One tyrosine stood out on the target, a bacterial DUF559 domain-containing protein: set in a helix, it met both CDR2 and CDR3 of the starting nanobody. Each mutant below altered that nanobody and was compared with the reference, the best design up to that point. The structures and binding effects are plausible, but all were computed and none measured.

Target: MKENLKNLIKVTVRNLRKNQTKAEAKLWEALRGRQLQGKKFLRQFPIVFKWQNRERFIIADFYCHGAKLVVELDGGIHEQQKEYDELRDYVLKSLGLKVLRITNETIENDFEKALALIAFQLEK

Starting nanobody: QVQLVETGGGLVQAGGSLRLSCVASGGTSNIYPMGWFRQAPGKERDFVAGIDFFLEFTYYQDSVKGRFTISRDNAKNTVYLQMNSLKPEDTAVYYCKAGRFPGRSLGSGNGVWGRGTLVTVSS

Computed backbone of the complex, before any changes:
């Protein structure tokens, strides 16, 4: 991995952790410290991959290595970027990762459902 | 701080074309994703088209696919939306959005908005 990409990743992750959304903060408080089924989650996790013969990265909202699970928070139907999500899913699945998408609305309005959806994925 | 200025809106007959421009200034990088959203009167702001400079990937809402084309000019820090075969239902204020972080989508609470430019498509 090139040094300038490595530094860009580091700065990006640091800034994202400082500037998390309300939904991200709420979910992080419930996931951190192995609070959900004893599993370790990381937030704003960089995933490096090769794309068109170049190194690229995406930042997963939350990642559990033990379950090979990425959890992504989405903004809802009006902000839906279907083709972008399909590309991200393709990349993540090609790396052997499962992807669970949860809307910010679910996090804010039905948080127990959000945790149940995540817990179900951890059991697989 | 990144600032975005949209231009190119106006009144056009159905079936016509417009080209919107979004000039980004004050930013340090062209690796931000950028895109267009629109808001019709009395409706929520909807995604239209996006471009991820880092992944070199363009993407569109289904209702505009084949009619609208997003593109960029890195030298001018400008993103364009070419809108063809316009319909009255395309009438809206069009907003440019730039993501603040590479590797994130435009719809993840990530970004800075322009002031908007009005597009009116008459029948």
């Amino acid at each position: 991995m090139k040094e300038n990409l490595k530094n860009l990743i580091k700065v990006t992750v640091r800034n994202l952790r400082k500037n998390q959304t309300k939904a991200e903060a709420k979910l992080w408080e419930a996931l951190r410290g192995r609070q959900l089924q004893g599993k370790k989650f990381l937030r704003q996790f960089p995933i490096v991959f090769k794309w068109q013969n170049r190194e690229r990265f995406i930042i997963a909202d939350f990642y559990c290595h033990g379950a090979k699970l990425v959890v992504e928070l989405d903004g809802g139907i009006h902000e839906q970027q279907k083709e972008y999500d399909e590309l991200r899913d393709y990349v993540l699945k090609s790396l052997g990762l499962k992807v669970l998408r949860i809307t910010n609305e679910t996090i804010e309005n039905d948080f127990e459902k959000a945790l149940a959806l995540i817990a179900f994925q951890l059991e697989k | 701080q990144v600032q975005l200025v949209e231009t190119g809106g106006g009144l056009v007959q159905a079936g016509g074309s417009l080209r919107l421009s979004c000039v980004a200034s004050g930013g340090t990088s062209n690796i931000y994703p950028m895109g267009w959203f629109r808001q019709a009167p009395g409706k929520e702001r909807d995604f239209v088209a996006g471009i991820d400079f880092f992944l070199e990937f363009t993407y569109y809402q289904d209702s505009v696919k084949g009619r609208f084309t997003i593109s960029r000019d890195n030298a001018k820090n400008t993103v364009y939306l070419q809108m063809n075969s316009l319909k009255p239902e395309d009438t809206a204020v069009y907003y440019c959005k730039a993501g603040r972080f590479p590797g994130r989508s435009l719809g993840s609470g990530n970004g800075v908005w322009g002031r908007g430019t009005l597009v009116t498509v008459s029948s």

Numbering is sequential along each chain, not by an antibody scheme.

## Mutant 1: position 106

The calculation was indifferent to p.Leu106Val in CDR3, and the reference stayed. Valine, like leucine, only grazed target Gln81, so shortening this hydrophobic side chain changed little locally. Elsewhere, framework hydrogen bonds to target His78 disappeared, while binder Ser105 gained one to target Gln81.

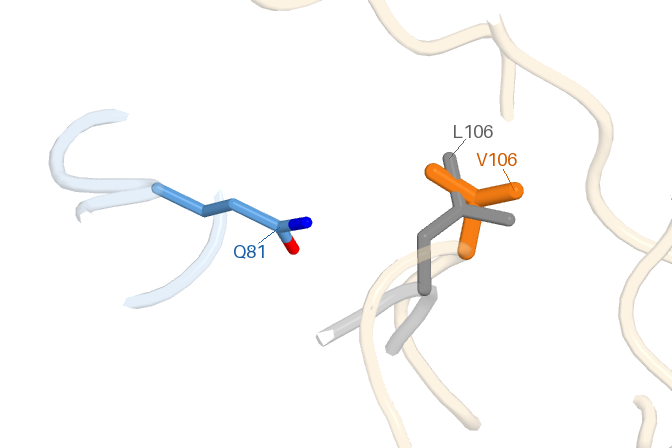
The p.Leu106Val change beside target Gln81, with the old side chain gray, the new one orange and target residues blue. Here and below, any dashes link polar atoms that lie close in one sampled model; the text counts only contacts that most of the models share.

## Mutant 2: position 52

In CDR2, p.Asp52Val was strongly disfavored and was dropped. The aspartate had rested against target Tyr84, the helical tyrosine, and hydrogen-bonded to it. With valine, no reliable complex could be modelled. A branched, nonpolar side chain cannot make that bond and may also have disturbed the loop.

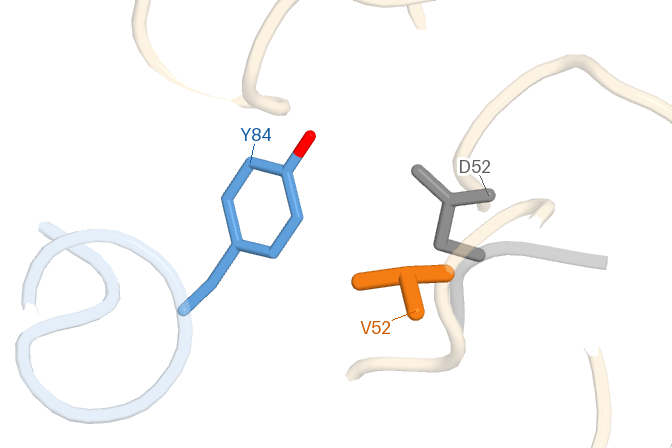
The p.Asp52Val change with target Tyr84.

## Mutant 3: position 58

The CDR2 change p.Thr58Trp made no real difference to the calculation and was not kept. Threonine and tryptophan alike merely brushed target Glu83. The large ring apparently found no surface to cover.

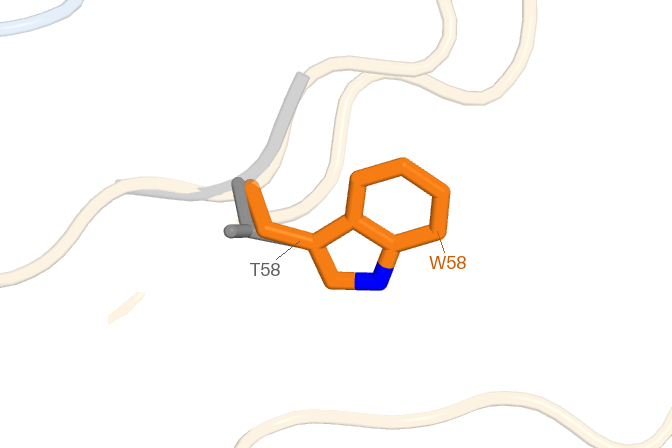
The p.Thr58Trp change, with no target residue near enough to draw.

## Mutant 4: position 54

Also in CDR2, p.Phe54Thr was neither favored nor disfavored, so phenylalanine remained. It had lain against target Leu5, Arg56 and Phe57, with a backbone hydrogen bond to Arg56, whereas threonine made only glancing contacts. New packing by binder Leu55 on target Leu87, and binder Glu56 on target Arg56, may have compensated.

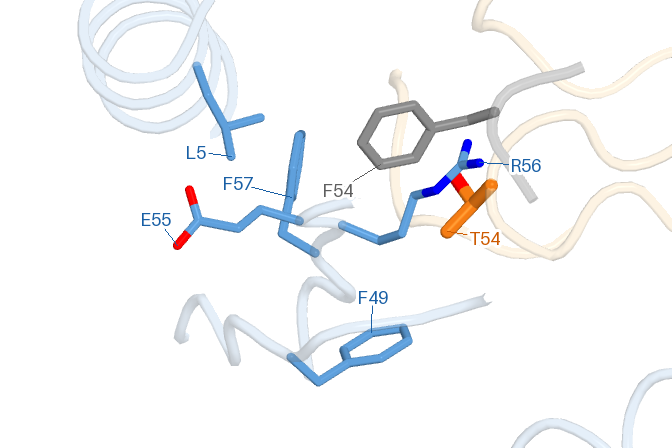
The p.Phe54Thr change among target Leu5, Phe49, Arg56 and Phe57.

## Mutant 5: position 104

The calculation disfavored p.Arg104Leu in CDR3, and it was discarded. Arginine had packed on target Leu16, formed salt bridges with target Glu24 and Asp61, and hydrogen-bonded to target Gln44. Leucine kept the Leu16 contact and added target Ile59, but made none of the polar interactions. This partly acidic site seemed to need a charged tip as well as a hydrocarbon stem.

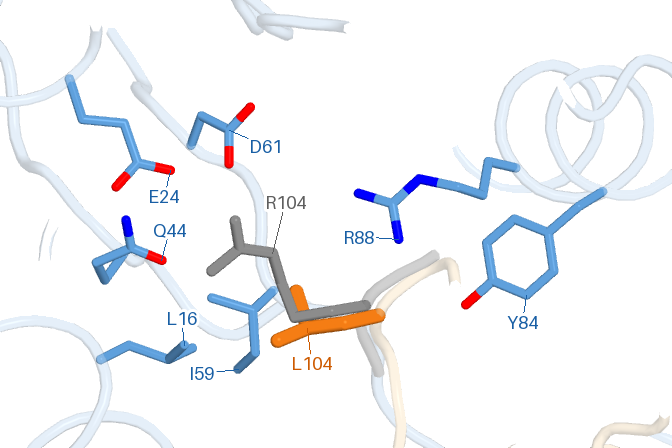
The p.Arg104Leu change with target Leu16, Glu24, Gln44, Ile59 and Asp61.

## Mutant 6: positions 30 and 104

The pair p.Asn30Ser/p.Arg104Lys was favored and became the reference. Position 30, in CDR1, had no lasting target contact before or after. Lysine gave up the salt bridge to target Glu24 but kept the contacts with target Leu16, Gln44 and Asp61, while packing on target Ile59 and hydrogen-bonding to its backbone. Framework Phe37 also met target Glu79. Lysine plausibly combined charge with a good fit, although the gain cannot be assigned to either change alone.

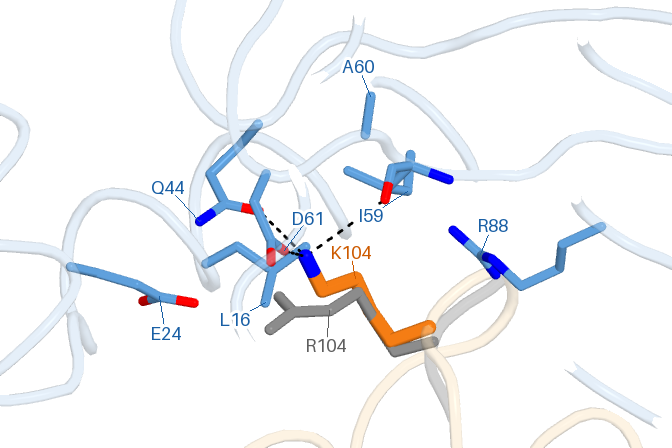
The p.Arg104Lys change with target Leu16, Glu24, Gln44, Ile59 and Asp61.

## Mutant 7: positions 57 and 106

Combining CDR2 and CDR3 changes, p.Phe57Met/p.Leu106Ala was disfavored and set aside. Binder Phe57 had covered target Glu83, Tyr84 and Leu87; the flexible methionine kept only Leu87 and reached target Trp51. Alanine settled against target Gln81 and Tyr84, closer than leucine had been, while the framework lost its hydrogen bonds to target His78. Either change could have been responsible.

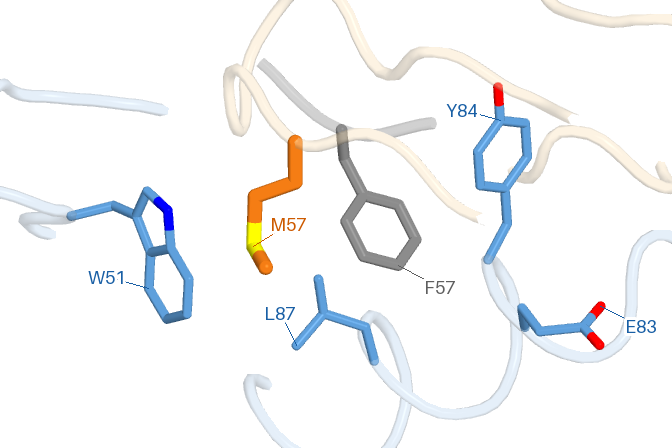
The p.Phe57Met change with target Trp51, Glu83, Tyr84 and Leu87.

## Mutant 8: position 110

With p.Asn110Tyr in CDR3, the calculation came out about level, and the reference held. Asparagine had only skimmed the target. Tyrosine packed on target Leu16, Thr21 and Glu24 and hydrogen-bonded to Glu24. The contacts do not explain why this brought no predicted benefit.

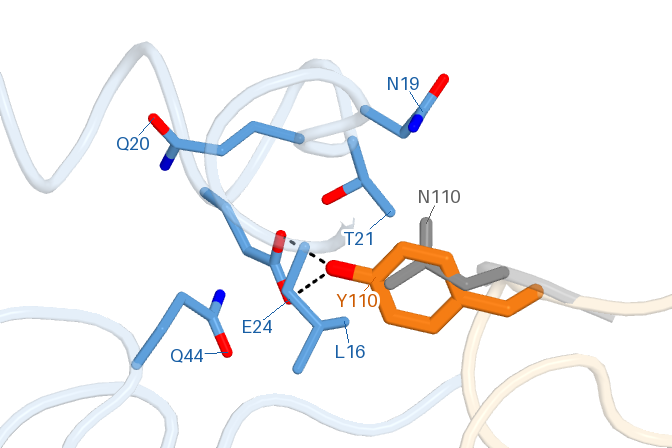
The p.Asn110Tyr change near target Leu16, Thr21 and Glu24.

## Mutant 9: position 106

The change p.Leu106Ser was disfavored by the calculation, so leucine stayed. Where leucine had hardly reached target Gln81, the small, polar serine nestled against target Gln80, Gln81 and Tyr84, hydrogen-bonding to target Asp85 and the Gln81 backbone. Meanwhile, framework Asp46 and Phe47 lost their hydrogen bonds to target His78, and Phe47 left target Glu79. Local gains may have cost contacts elsewhere, but the His78 bonds cannot be the whole explanation, since valine lost them without penalty.

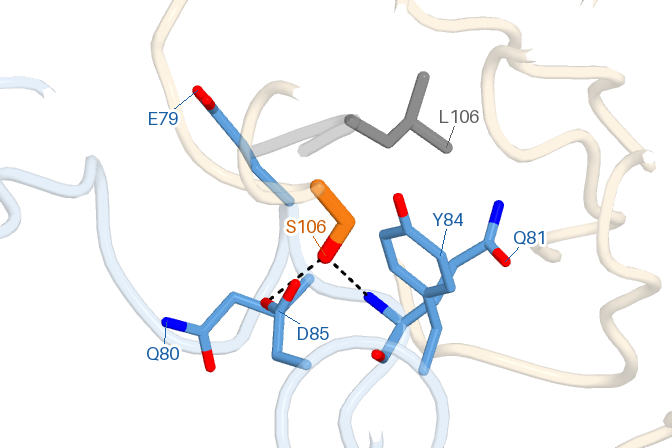
The p.Leu106Ser change with target Gln80, Gln81, Tyr84 and Asp85.

## Mutant 10: position 103

The calculation strongly disfavored p.Gly103Val in CDR3, which went no further. Glycine's backbone had hydrogen-bonded to the backbone of target Ile59, in a strand, and to target Arg88. Valine yielded no trustworthy binding arrangement. So close an approach probably left no room for a branched side chain, or required a conformation easiest for glycine.

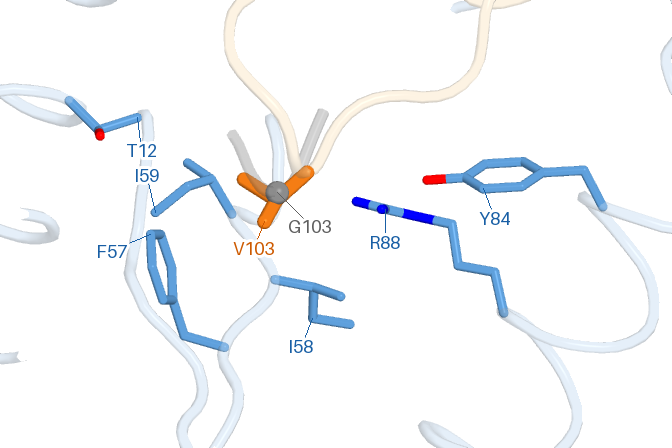
The p.Gly103Val change near target Phe57, Ile58, Ile59 and Arg88.

## Mutant 11: position 33

In CDR1, p.Pro33Gln was favored and joined p.Asn30Ser/p.Arg104Lys in the reference. Neither proline nor glutamine touched the target consistently, but the backbone of binder Lys104 gained a hydrogen bond to target Tyr84. The effect was presumably indirect: removing the rigid proline may have let the neighboring CDR3 settle differently.

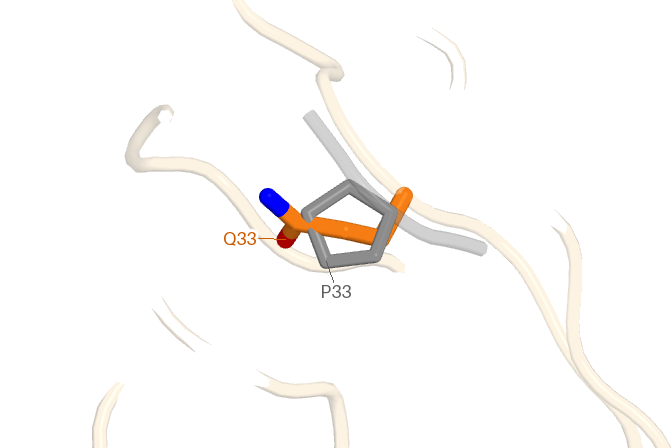
The p.Pro33Gln change, with no target residue close enough to show.

## Mutant 12: positions 103 and 104

The double change p.Gly103Ile/p.Lys104Ser was heavily disfavored and abandoned. No dependable complex emerged to replace the glycine's backbone bonds or the lysine's contacts, including its salt bridge to target Asp61. Isoleucine added branched bulk, and serine removed both reach and charge. Each resembled an earlier disfavored change, so their shares could not be separated.

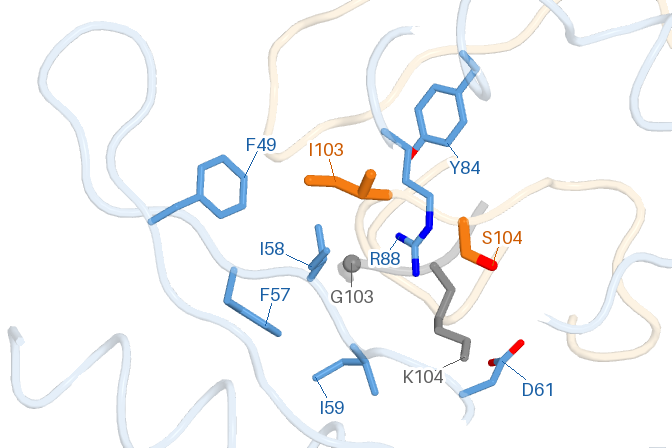
The p.Gly103Ile/p.Lys104Ser changes near target Ile59, Asp61, Tyr84 and Arg88.

## Mutant 13: position 101

The CDR3 change p.Phe101Tyr proved neutral in the calculation and was not adopted. Both rings lay against Thr12, Asn15 and Leu16 on a target helix. The ring apparently did the work, and the added hydroxyl found no partner.

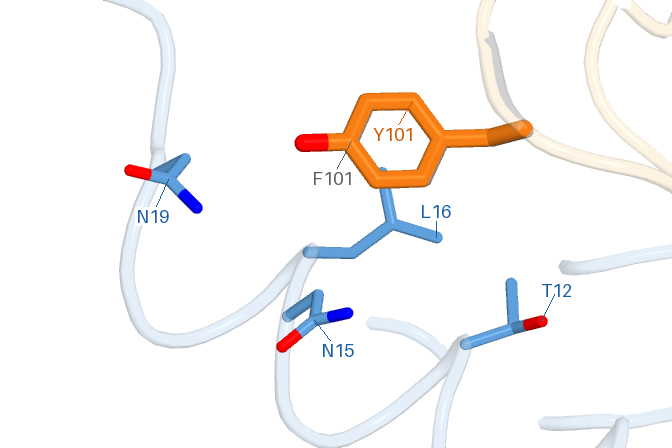
The p.Phe101Tyr change against target Thr12, Asn15 and Leu16.

## Mutant 14: position 105

The calculation favored p.Ser105Lys in CDR3, and it was added to the reference. Serine had simply rested on target Tyr84. Lysine kept that contact, packed on target Gln81 and formed salt bridges with target Asp74 and Asp85, while the backbone of binder Leu106 hydrogen-bonded to Gln81. Reaching the acidic pair probably outweighed any repulsion from nearby target Arg101.

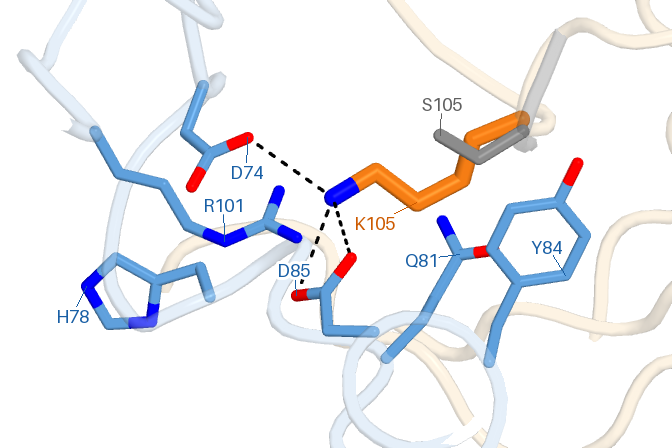
The p.Ser105Lys change with target Asp74, Gln81, Tyr84, Asp85 and Arg101.

## Mutant 15: positions 32 and 107

Together, p.Tyr32Ala/p.Gly107Tyr were disfavored, leaving the reference in place. In CDR1, alanine lost the tyrosine's faint contact with target Leu8. In CDR3, where glycine had made no steady contact, tyrosine packed on target Asp74 and Gly75 and hydrogen-bonded to Asp74. Binder Lys105 lost its packing on target Gln81. The new ring may have crowded that lysine, or Tyr32 may have supported the loops.

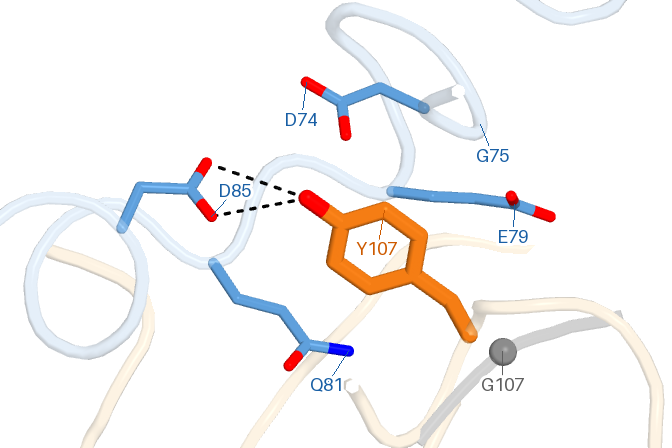
The p.Gly107Tyr change near target Asp74, Gly75 and Gln81.

## Mutant 16: position 102

In CDR3, p.Pro102Val was disfavored and not retained. Proline had fitted against target Leu8, Thr12 and Phe57; valine missed Thr12, as did the adjacent binder Phe101. Hydrogen bonds from binder Tyr59 to target Gln81 and binder Lys104 to target Tyr84 also vanished, although CDR2 gained some contacts. Proline's ring likely held the loop in a useful shape.

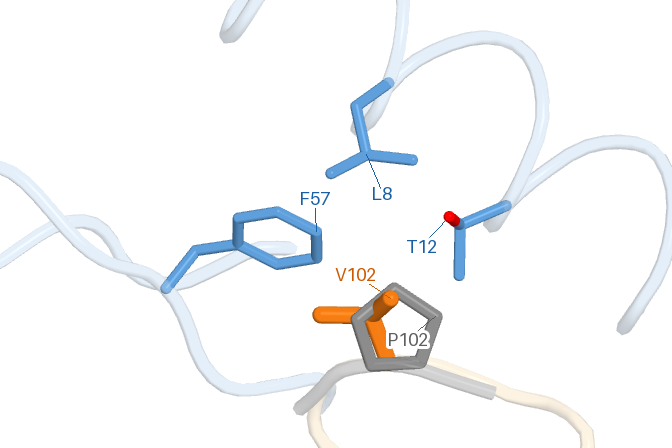
The p.Pro102Val change with target Leu8, Thr12 and Phe57.

## Mutant 17: position 102

The calculation came down strongly against p.Pro102His, and proline stayed. Histidine kept target Leu8 and Phe57 but lost Thr12, with the same wider gains and losses as valine. The contacts therefore do not explain the larger penalty, though a bulkier, polar ring may suit this mostly hydrophobic patch poorly.

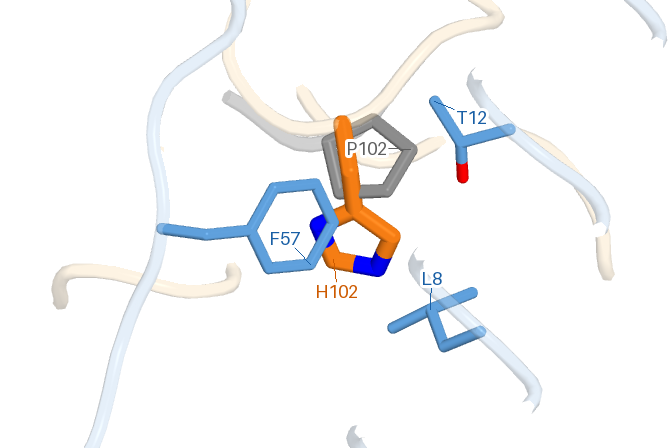
The p.Pro102His change with target Leu8, Thr12 and Phe57.

## The resulting design

The best design overall carried p.Asn30Ser/p.Pro33Gln/p.Arg104Lys/p.Ser105Lys. The calculation strongly favored it over the starting nanobody and modelled its interface with confidence.

Final nanobody: QVQLVETGGGLVQAGGSLRLSCVASGGTSSIYQMGWFRQAPGKERDFVAGIDFFLEFTYYQDSVKGRFTISRDNAKNTVYLQMNSLKPEDTAVYYCKAGRFPGKKLGSGNGVWGRGTLVTVSS

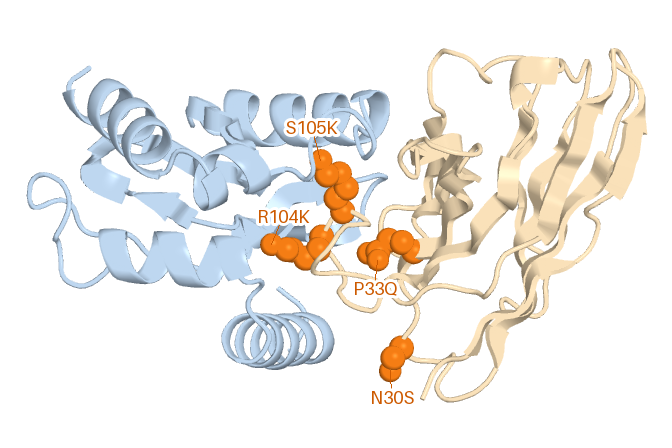
The whole final complex, with the target pale blue, the binder pale orange and side chains that differ from the start as orange spheres.

## What this target wants

The predictions favor a binder centered on CDR3 positions 101 to 105. They call for an aromatic ring at 101 against the target helix, proline at 102, and glycine at 103, where the backbone pairs with target Ile59. Long, positive side chains suit the next positions: lysine at 104 reaching target Asp61, and lysine at 105 reaching target Asp74 and Asp85.

Around this core, the modelled interface rests on framework Asp46 and Phe47 at target His78, binder Tyr59 at target Gln81 and Tyr84, and salt bridges from binder Glu56, Asp62 and Lys65 to target Arg54, Lys82 and Glu83, respectively. Glutamine is favored over proline at 33, and aspartate over valine at 52, even though Asp52 no longer bonded to target Tyr84 in the final model.

The predictions argue against branched side chains at 103, loss of charge at 104, replacement of Pro102 and serine at 106. Added rings at 58 and 110 brought no computed gain, so extra bulk or extra contacts should not be assumed to help.